Side-chain edits in a minibinder against a bacterial peptidyl-prolyl cis-trans isomerase

Target sequence: MRKFLISCCFAANILYAQTLGGVAMVVENQPITLYDIEQTMKELKTNDKQKAIAFLVDDKVQQSEAKKLGIYVSTFELNEKLAQIAKSNKTDINGLQAKIEKDGLSFEVFKNKVRKDLEREKLYRSIMQNTKVNVDDETLKYFYESNIDKFSTFSNIDLIVYNSANPELLQKLAQNPMYKNPQIKSKAISLNASNIDPRLLALLNNTKIGEFTPVLNGENAYIVYFVKEKYGKNPIDFNLIKDQVANVYTINQKEQALKNYLDKIRANAHIEELR

Starting design, 94 residues: MRLVDRRESGDVVEFVFEDDDDEDFTAYVRIRKYKEDGERRFELFVSFSDGFPDFSFEFDSFESLLLNLSLFKPHLSSRVSREFFDVLLDFFYR

Backbone model:
Amino acid sequence: MRKFLISCCFAANILYAQTLGGVAMVVENQPITLYDIEQTMKELKTNDKQKAIAFLVDDKVQQSEAKKLGIYVSTFELNEKLAQIAKSNKTDINGLQAKIEKDGLSFEVFKNKVRKDLEREKLYRSIMQNTKVNVDDETLKYFYESNIDKFSTFSNIDLIVYNSANPELLQKLAQNPMYKNPQIKSKAISLNASNIDPRLLALLNNTKIGEFTPVLNGENAYIVYFVKEKYGKNPIDFNLIKDQVANVYTINQKEQALKNYLDKIRANAHIEELR
Amino acid sequence: MRLVDRRESGDVVEFVFEDDDDEDFTAYVRIRKYKEDGERRFELFVSFSDGFPDFSFEFDSFESLLLNLSLFKPHLSSRVSREFFDVLLDFFYR
């Protein structure tokens, strides 16, 4: 029956309400509203709506999977996490609530976000713990050979050493290599790996050509090294580092299994775009 | 080196290692996890008792942590044990 102008006004009001706070998508029978997208854009500090939508879709898919697996966060676990967050902010839960509400945010919304984060962490840990990794010598040797650069050292290195009493100047230099300040001293040096303290050797080996080390707090000044060039690529003998190869391989495999699992549940998820 | 102390407090874990042959030589390792722009970040801080410069750096993967720690092997531990790896793995994904 369409004879009432009031019905047309109700239909128009309903359309405005749906547009302003309406459901944009349904993922695993869970709504994503236009409001959810806006809030997520603010939390991610992005103007890219598609990035916020992708984040929300993954969130809903993973919540659905956690529920299917019987994963939940108890009130006790939530309160423990809230207490940890409060302690990190040098306060208690009541003080945390007051800070959040002073900023115009809902504490119930904040707690729900914390709960969802804990559920996701439990899901990820469950997947990682259930992933078995084969670490026999043949498998490890193949991984070592396929990733030999990660398990190699240099013979000689060309560096620029930068010194300053003020570490912030060195951080600025590391962010912009063209930065100049008279309070930064520099010197080009070349070193043989056998003459370098093993800890510095490790830092330099892990620093790419054209990059800076972290700022080092030296005895009389702060120091940063710029790696100009490395010479020689000498694999560390497999038998000396087999345990390290096994650890790197194991986490590589567990993280790949997590990624594959999450990709699979996303691909199988029921998604309806309503716009 | 051997693990002689471990402390956990919320999003921080700390380790102290001693050299098996030189108990005056210690290494302190602190790992702190936090969120930045919705992404998990980790900070590693390392300090040695023999005057080697303190440093810290940030990382976003356990593989990167392990690679960096393995490069300090002569001073952190000739005995990186399955227990130490399991503790770090649990902390990283907890």

The starting design laid its first helix across two helical stretches of the isomerase. Binder Leu71 and Phe72 faced target Ala202, while Phe62, Leu66 and Leu67 lay along target Val248 and Ile251. Beside this helix, binder Phe48, Asp50 and Phe52 gathered around target Arg199, and the second helix reached target Asn247 and Met128. All structures and outcomes here are computer predictions, not measurements. Each design was compared with the parent sequence, meaning the best one found up to that point.

Design 1. With E63F introduced, the predicted affinity held steady. Glu63, in the binder's first helix, had formed a salt bridge with target Lys150 but also sat near the like charge of Glu255. Phenylalanine gave up both interactions, kept the contact with target Val248 and added Asn252. Loss and gain may have cancelled, and the edit was not kept.

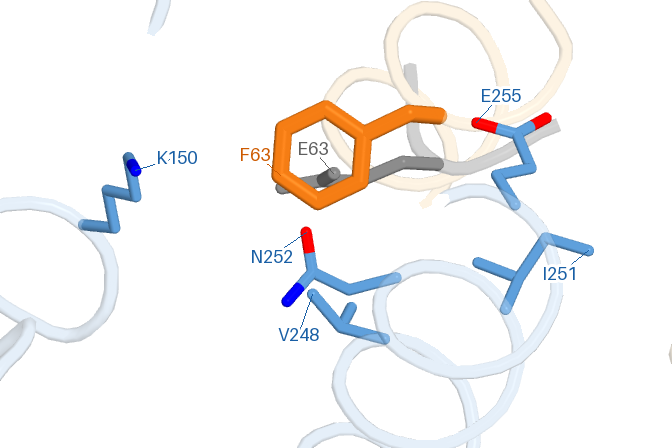
E63F near target Lys150, Val248, Asn252 and Glu255, with the old side chain gray, the new one orange and target residues blue. Each close-up shows one of several predicted models, with close polar atoms joined by dashes; the text counts only contacts that most of the models share.

Design 2. The predicted effect of K35L on binding was null. On the binder's third strand, Lys35 had paired with target Asp117 while lying close to the positive Arg120. Leucine made no lasting contact. An attraction offset by a repulsion was probably worth little, and the parent sequence stood.

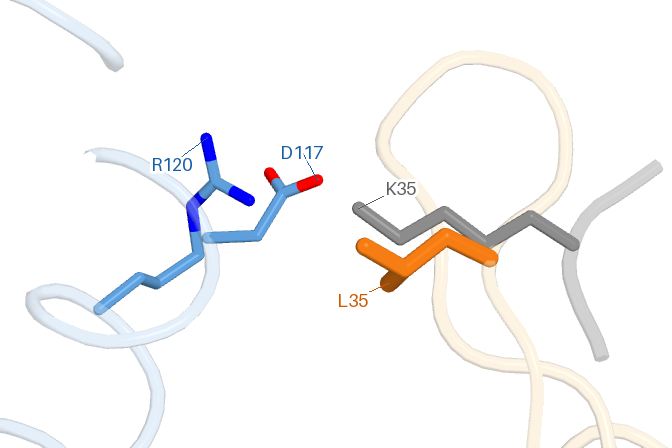
K35L with target Asp117 and Arg120.

Design 3. The S70I design was predicted to bind more tightly than the parent sequence. Ser70, in the first helix, had touched only target Gln244, whereas isoleucine also reached Phe151 and Ile241. The binder shifted, bringing its Leu67 against target Phe151 as well. The branched hydrocarbon probably covered a nonpolar patch that the small, polar serine could not. S70I was carried forward.

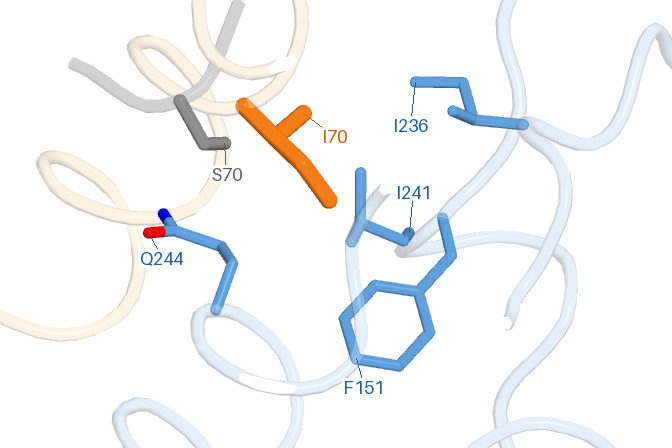
S70I with target Phe151, Ile236, Ile241 and Gln244.

Design 4. L71N and F92S were evaluated together, and the predicted effect was unfavorable. Asparagine at binder position 71 kept leucine's contact with target Ala202 and added hydrogen bonds to Asn205 and Asn206. In the second helix, serine lost the contact Phe92 had made with target Ile251. New hydrogen bonds must repay the cost of displacing water, and these may not have offset the lost nonpolar surface. Neither edit could be blamed alone, and both were dropped.

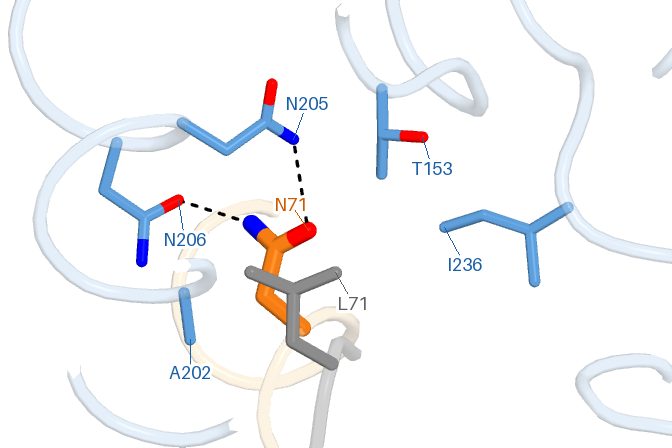
L71N with target Ala202, Asn205 and Asn206.

Design 5. F48Y lowered the predicted affinity. On the binder's fourth strand, both the old and new rings rested against target Arg199. Farther away, binder Tyr93 lost target Ile251 while Leu66 gained it. The added hydroxyl found no hydrogen-bond partner on the target, but the contacts did not clearly explain the decline. Phe48 was retained.

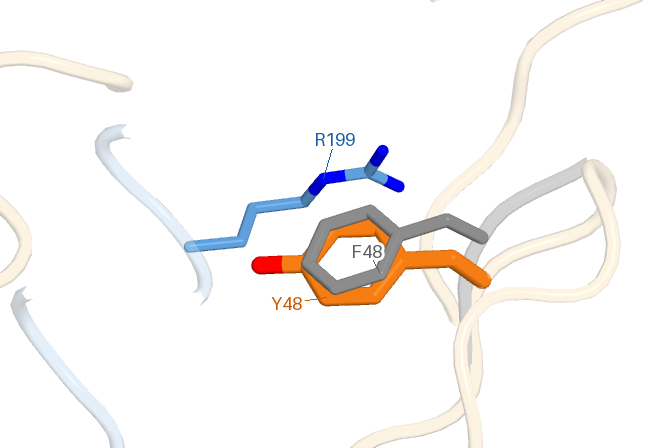
F48Y beside target Arg199.

Design 6. With F52T introduced, the predicted affinity fell. Phe52, in a binder loop, had lain against target Arg199 and Leu200, but threonine met Leu216 instead. Binder Phe48 also lost Arg199, and Asp50 exchanged its salt bridge to that residue for a backbone hydrogen bond with target Asn217. The large ring appeared to hold this region in place, and it was kept.

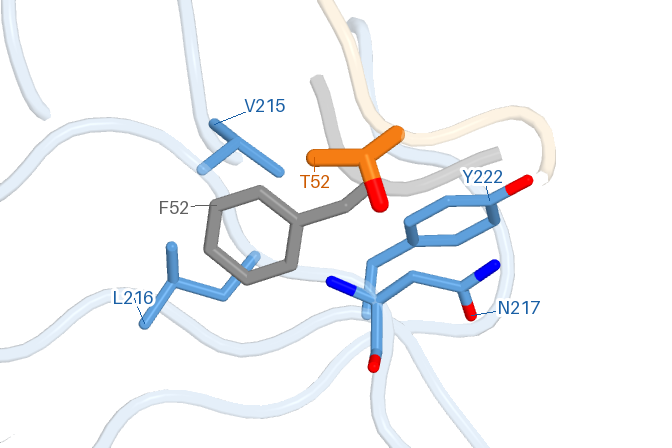
F52T with target Val215, Leu216 and Asn217, the old binder being laid onto the new pose.

Design 7. The predicted effect of F52L was unfavorable. Leucine preserved the contact with target Arg199 but did not reach Leu200, and nothing else changed at the interface. Together with the threonine result, this suggested that nonpolar character alone was insufficient and that the site needed the reach or flat face of the ring. The parent sequence was unchanged.

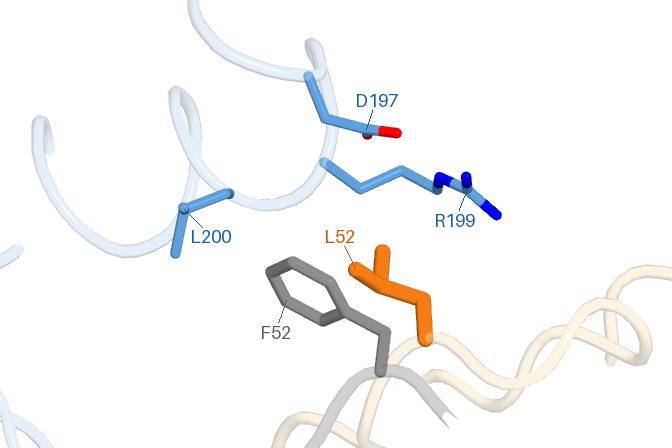
F52L with target Asp197, Arg199 and Leu200.

Design 8. The design combining E63Y and I70Y was predicted to bind more loosely than the parent sequence. Binder Tyr63 lost glutamate's salt bridge to target Lys150 and its hydrogen bond to Asn252. Tyr70 touched Gln244 but no longer Phe151 or Ile241, and the binder moved. Since a ring at position 63 had been tolerated earlier, a poor fit at 70 was the likelier cause, though unproven. Both edits were discarded.

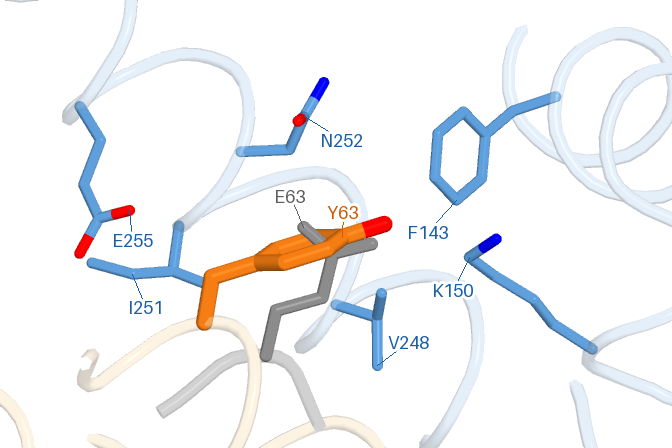
E63Y with target Lys150, Val248, Asn252 and Glu255.

Design 9. N68F was evaluated, and its predicted effect was favorable. Asn68, in the first helix, had only grazed target Ala202 and Asn206, whereas phenylalanine settled against both. Nearby, binder Asp54 gained a backbone hydrogen bond with target Asn217, although Lys73 lost one to Leu240. The ring probably filled loosely occupied space over the target helix. N68F joined S70I in the parent sequence.

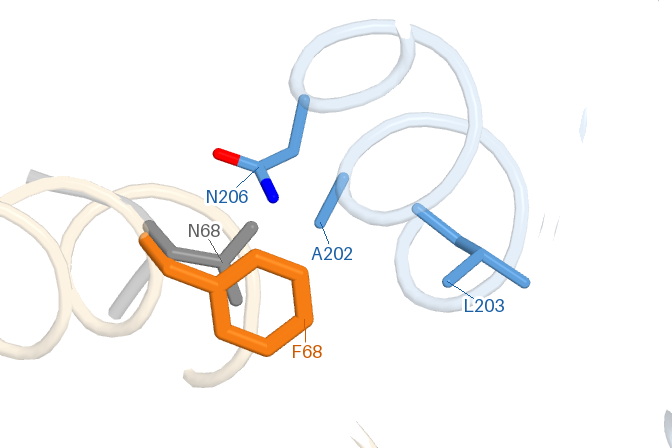
N68F with target Ala202, Leu203 and Asn206.

Design 10. F92Y left the predicted affinity about the same. Near the end of the binder's second helix, tyrosine kept phenylalanine's contact with target Ile251, added Met128 and formed a hydrogen bond to Glu255. Elsewhere, salt bridges from binder Lys35 to target Glu121 and from binder Arg82 to target Asp243 disappeared, possibly offsetting the gain. The edit was not adopted.

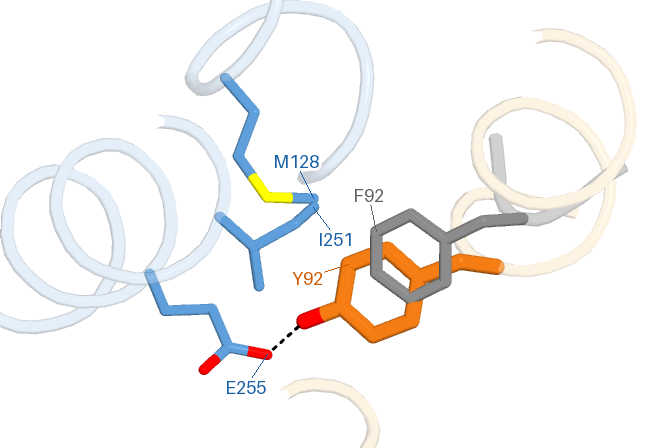
F92Y with target Met128, Ile251 and Glu255.

Design 11. With L67W and L89M introduced, the predicted affinity held steady. Tryptophan kept binder Leu67's contacts with target Lys150, Phe151 and Val248 and extended to Phe143, but neighboring binder Glu63 lost its salt bridge to Lys150. Methionine at 89, like leucine, touched target Ile251. The extra bulk seemed to trade one interaction for another, and neither edit was kept.

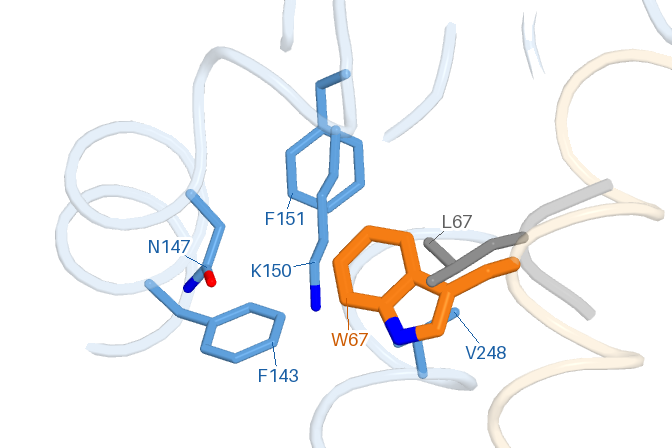
L67W with target Phe143, Lys150, Phe151 and Val248.

Design 12. For F68L with R94A, the predicted effect was null. Binder Leu68 kept target Asn206 but lost Ala202, while the binder's last residue only brushed target Arg125 as either arginine or alanine. Binder Lys73 regained its hydrogen bond to target Leu240 as Asp54 lost its bond to Asn217. A smaller nonpolar side chain might therefore serve at 68, though it was not tested alone. The parent sequence stood.

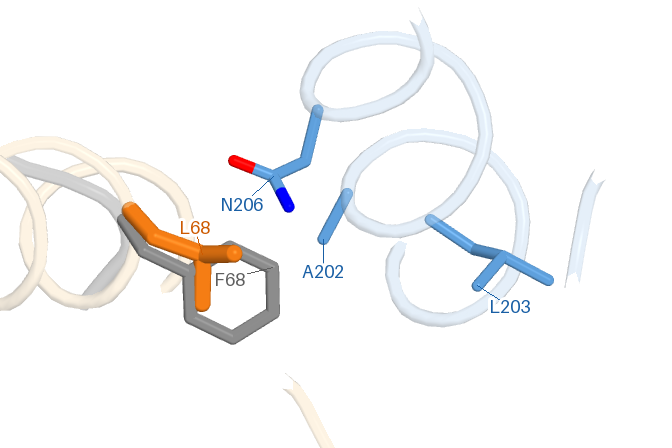
F68L with target Ala202, Leu203 and Asn206.

Design 13. The design carrying L69V and F72L, both in the first helix, was predicted to bind more tightly than the parent sequence. Val69 just reached target Gln244, where leucine had made no lasting contact, and Leu72 kept phenylalanine's contacts with target Arg199 and Ala202. In the following binder loop, Lys73 gained a backbone hydrogen bond to target Gln244 and Pro74 met Leu240. The smaller side chains may have let this loop seat more closely, but their contributions could not be separated. Both were carried forward.

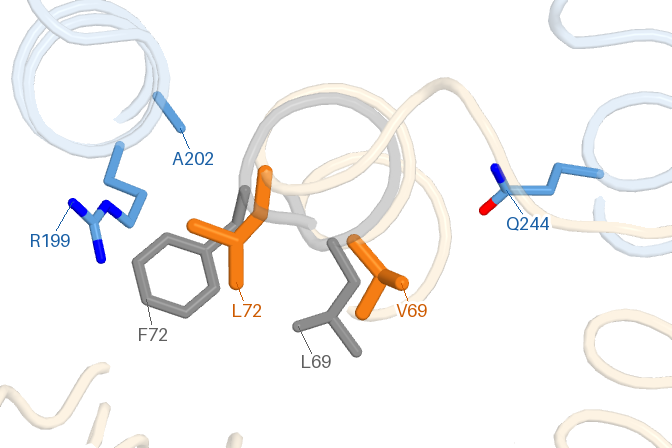
F72L and L69V with target Arg199, Ala202 and Gln244.

Design 14. V80S was evaluated, and its predicted effect was unfavorable. Neither valine nor serine at this position in the second helix made a lasting contact with the target. Yet binder Lys73 and Pro74 lost their backbone hydrogen bonds to target Gln244, and Pro74 left Leu240. Valine may have supported that loop from within the binder, and it was retained.

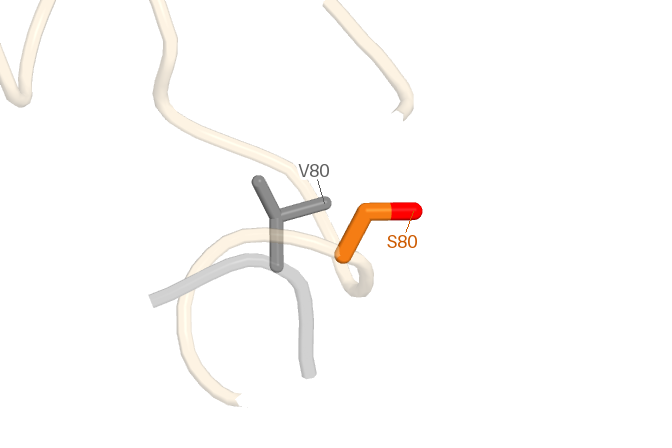
V80S, with the old binder laid onto the new pose and no target residue near enough to be drawn.

Design 15. S9E and D54P together lowered the predicted affinity. Binder position 9, on the first strand, only skimmed target Lys87 before and after, so glutamate gained no salt bridge. Loop position 54 likewise stayed at the edge of target Leu216. Elsewhere, binder Phe68 lost target Leu203 and Lys73 lost its bond to Gln244. Proline may have constrained the loop, but the direct contacts did not explain the result. Both edits were dropped.

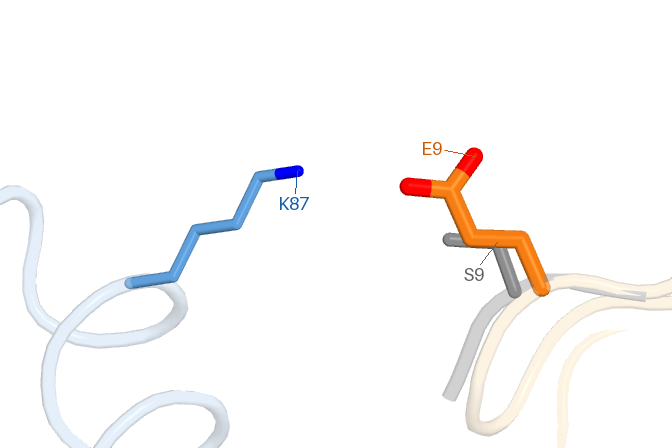
S9E near target Lys87.

Design 16. With L71V introduced, the predicted affinity fell. Binder Leu71 had touched target Ala202 and Asn205, whereas valine kept Ala202 and exchanged Asn205 for Thr153 and Leu201. The binder loop again lost its backbone hydrogen bonds to target Gln244. Valine is shorter and less suited to a helix, and may have altered how the helix sat. Leu71 was kept.

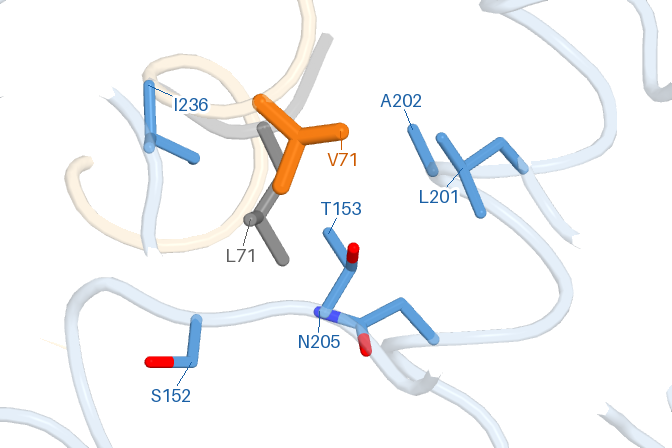
L71V with target Thr153, Leu201, Ala202 and Asn205.

Design 17. For F57L with K73I, the predicted effect was null. On the binder's fifth strand, Leu57 kept target Leu203 and Pro214 but lost the ring's contact with Asn206. Ile73 lacked lysine's backbone hydrogen bond to target Gln244, while binder Leu71 gained target Thr153. The contacts did not show why the losses were tolerated, though they suggested that this hydrogen bond was not essential by itself. Neither edit was adopted.

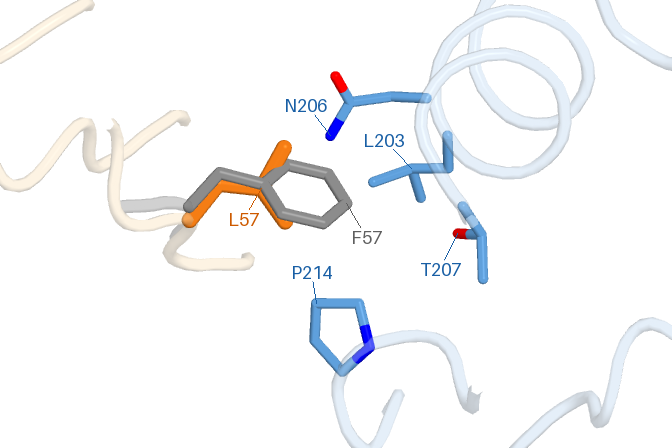
F57L with target Leu203, Asn206 and Pro214.

The best sequence was design 13, which carried N68F, L69V, S70I and F72L. It was predicted to bind far better than the starting design, with a confidently modelled interface.

Final sequence: MRLVDRRESGDVVEFVFEDDDDEDFTAYVRIRKYKEDGERRFELFVSFSDGFPDFSFEFDSFESLLLFVILLKPHLSSRVSREFFDVLLDFFYR

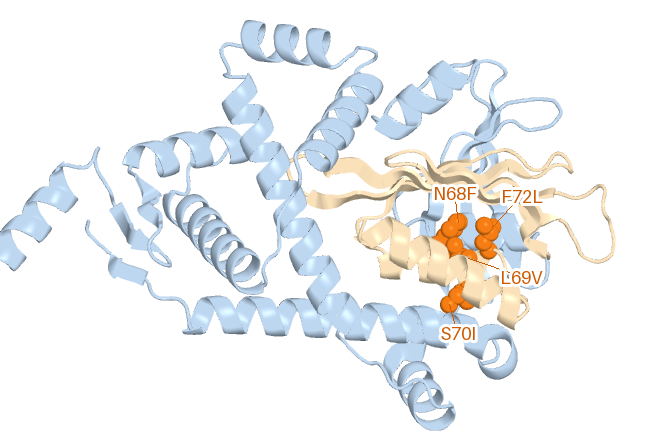
The final complex, with the target pale blue, the binder pale orange and the side chains that differ from the start as orange spheres.

For this target, the predictions favored a closely fitted nonpolar face on the binder's first helix. They favored isoleucine at 70 against target Phe151 and Ile241, phenylalanine or possibly leucine at 68 over Ala202 and Asn206, and leucine at 71 beside Ala202 and Asn205. Val69 and Leu72 were favored as a pair, with the following loop resting on target Leu240 and Gln244. Around target Arg199, the preferred arrangement was phenylalanine at binder positions 48 and 52, accompanied by the Asp50 salt bridge.

The predictions argued against shrinking binder residues 52 or 71, adding a hydroxyl at 48, or replacing Val80 with serine, even though it lay away from the target. The pairs L71N with F92S, E63Y with I70Y, and S9E with D54P were also disfavored. Exchanging the charged residues at 35 and 63 for nonpolar ones, or enlarging those at 67 and 92, brought no predicted gain.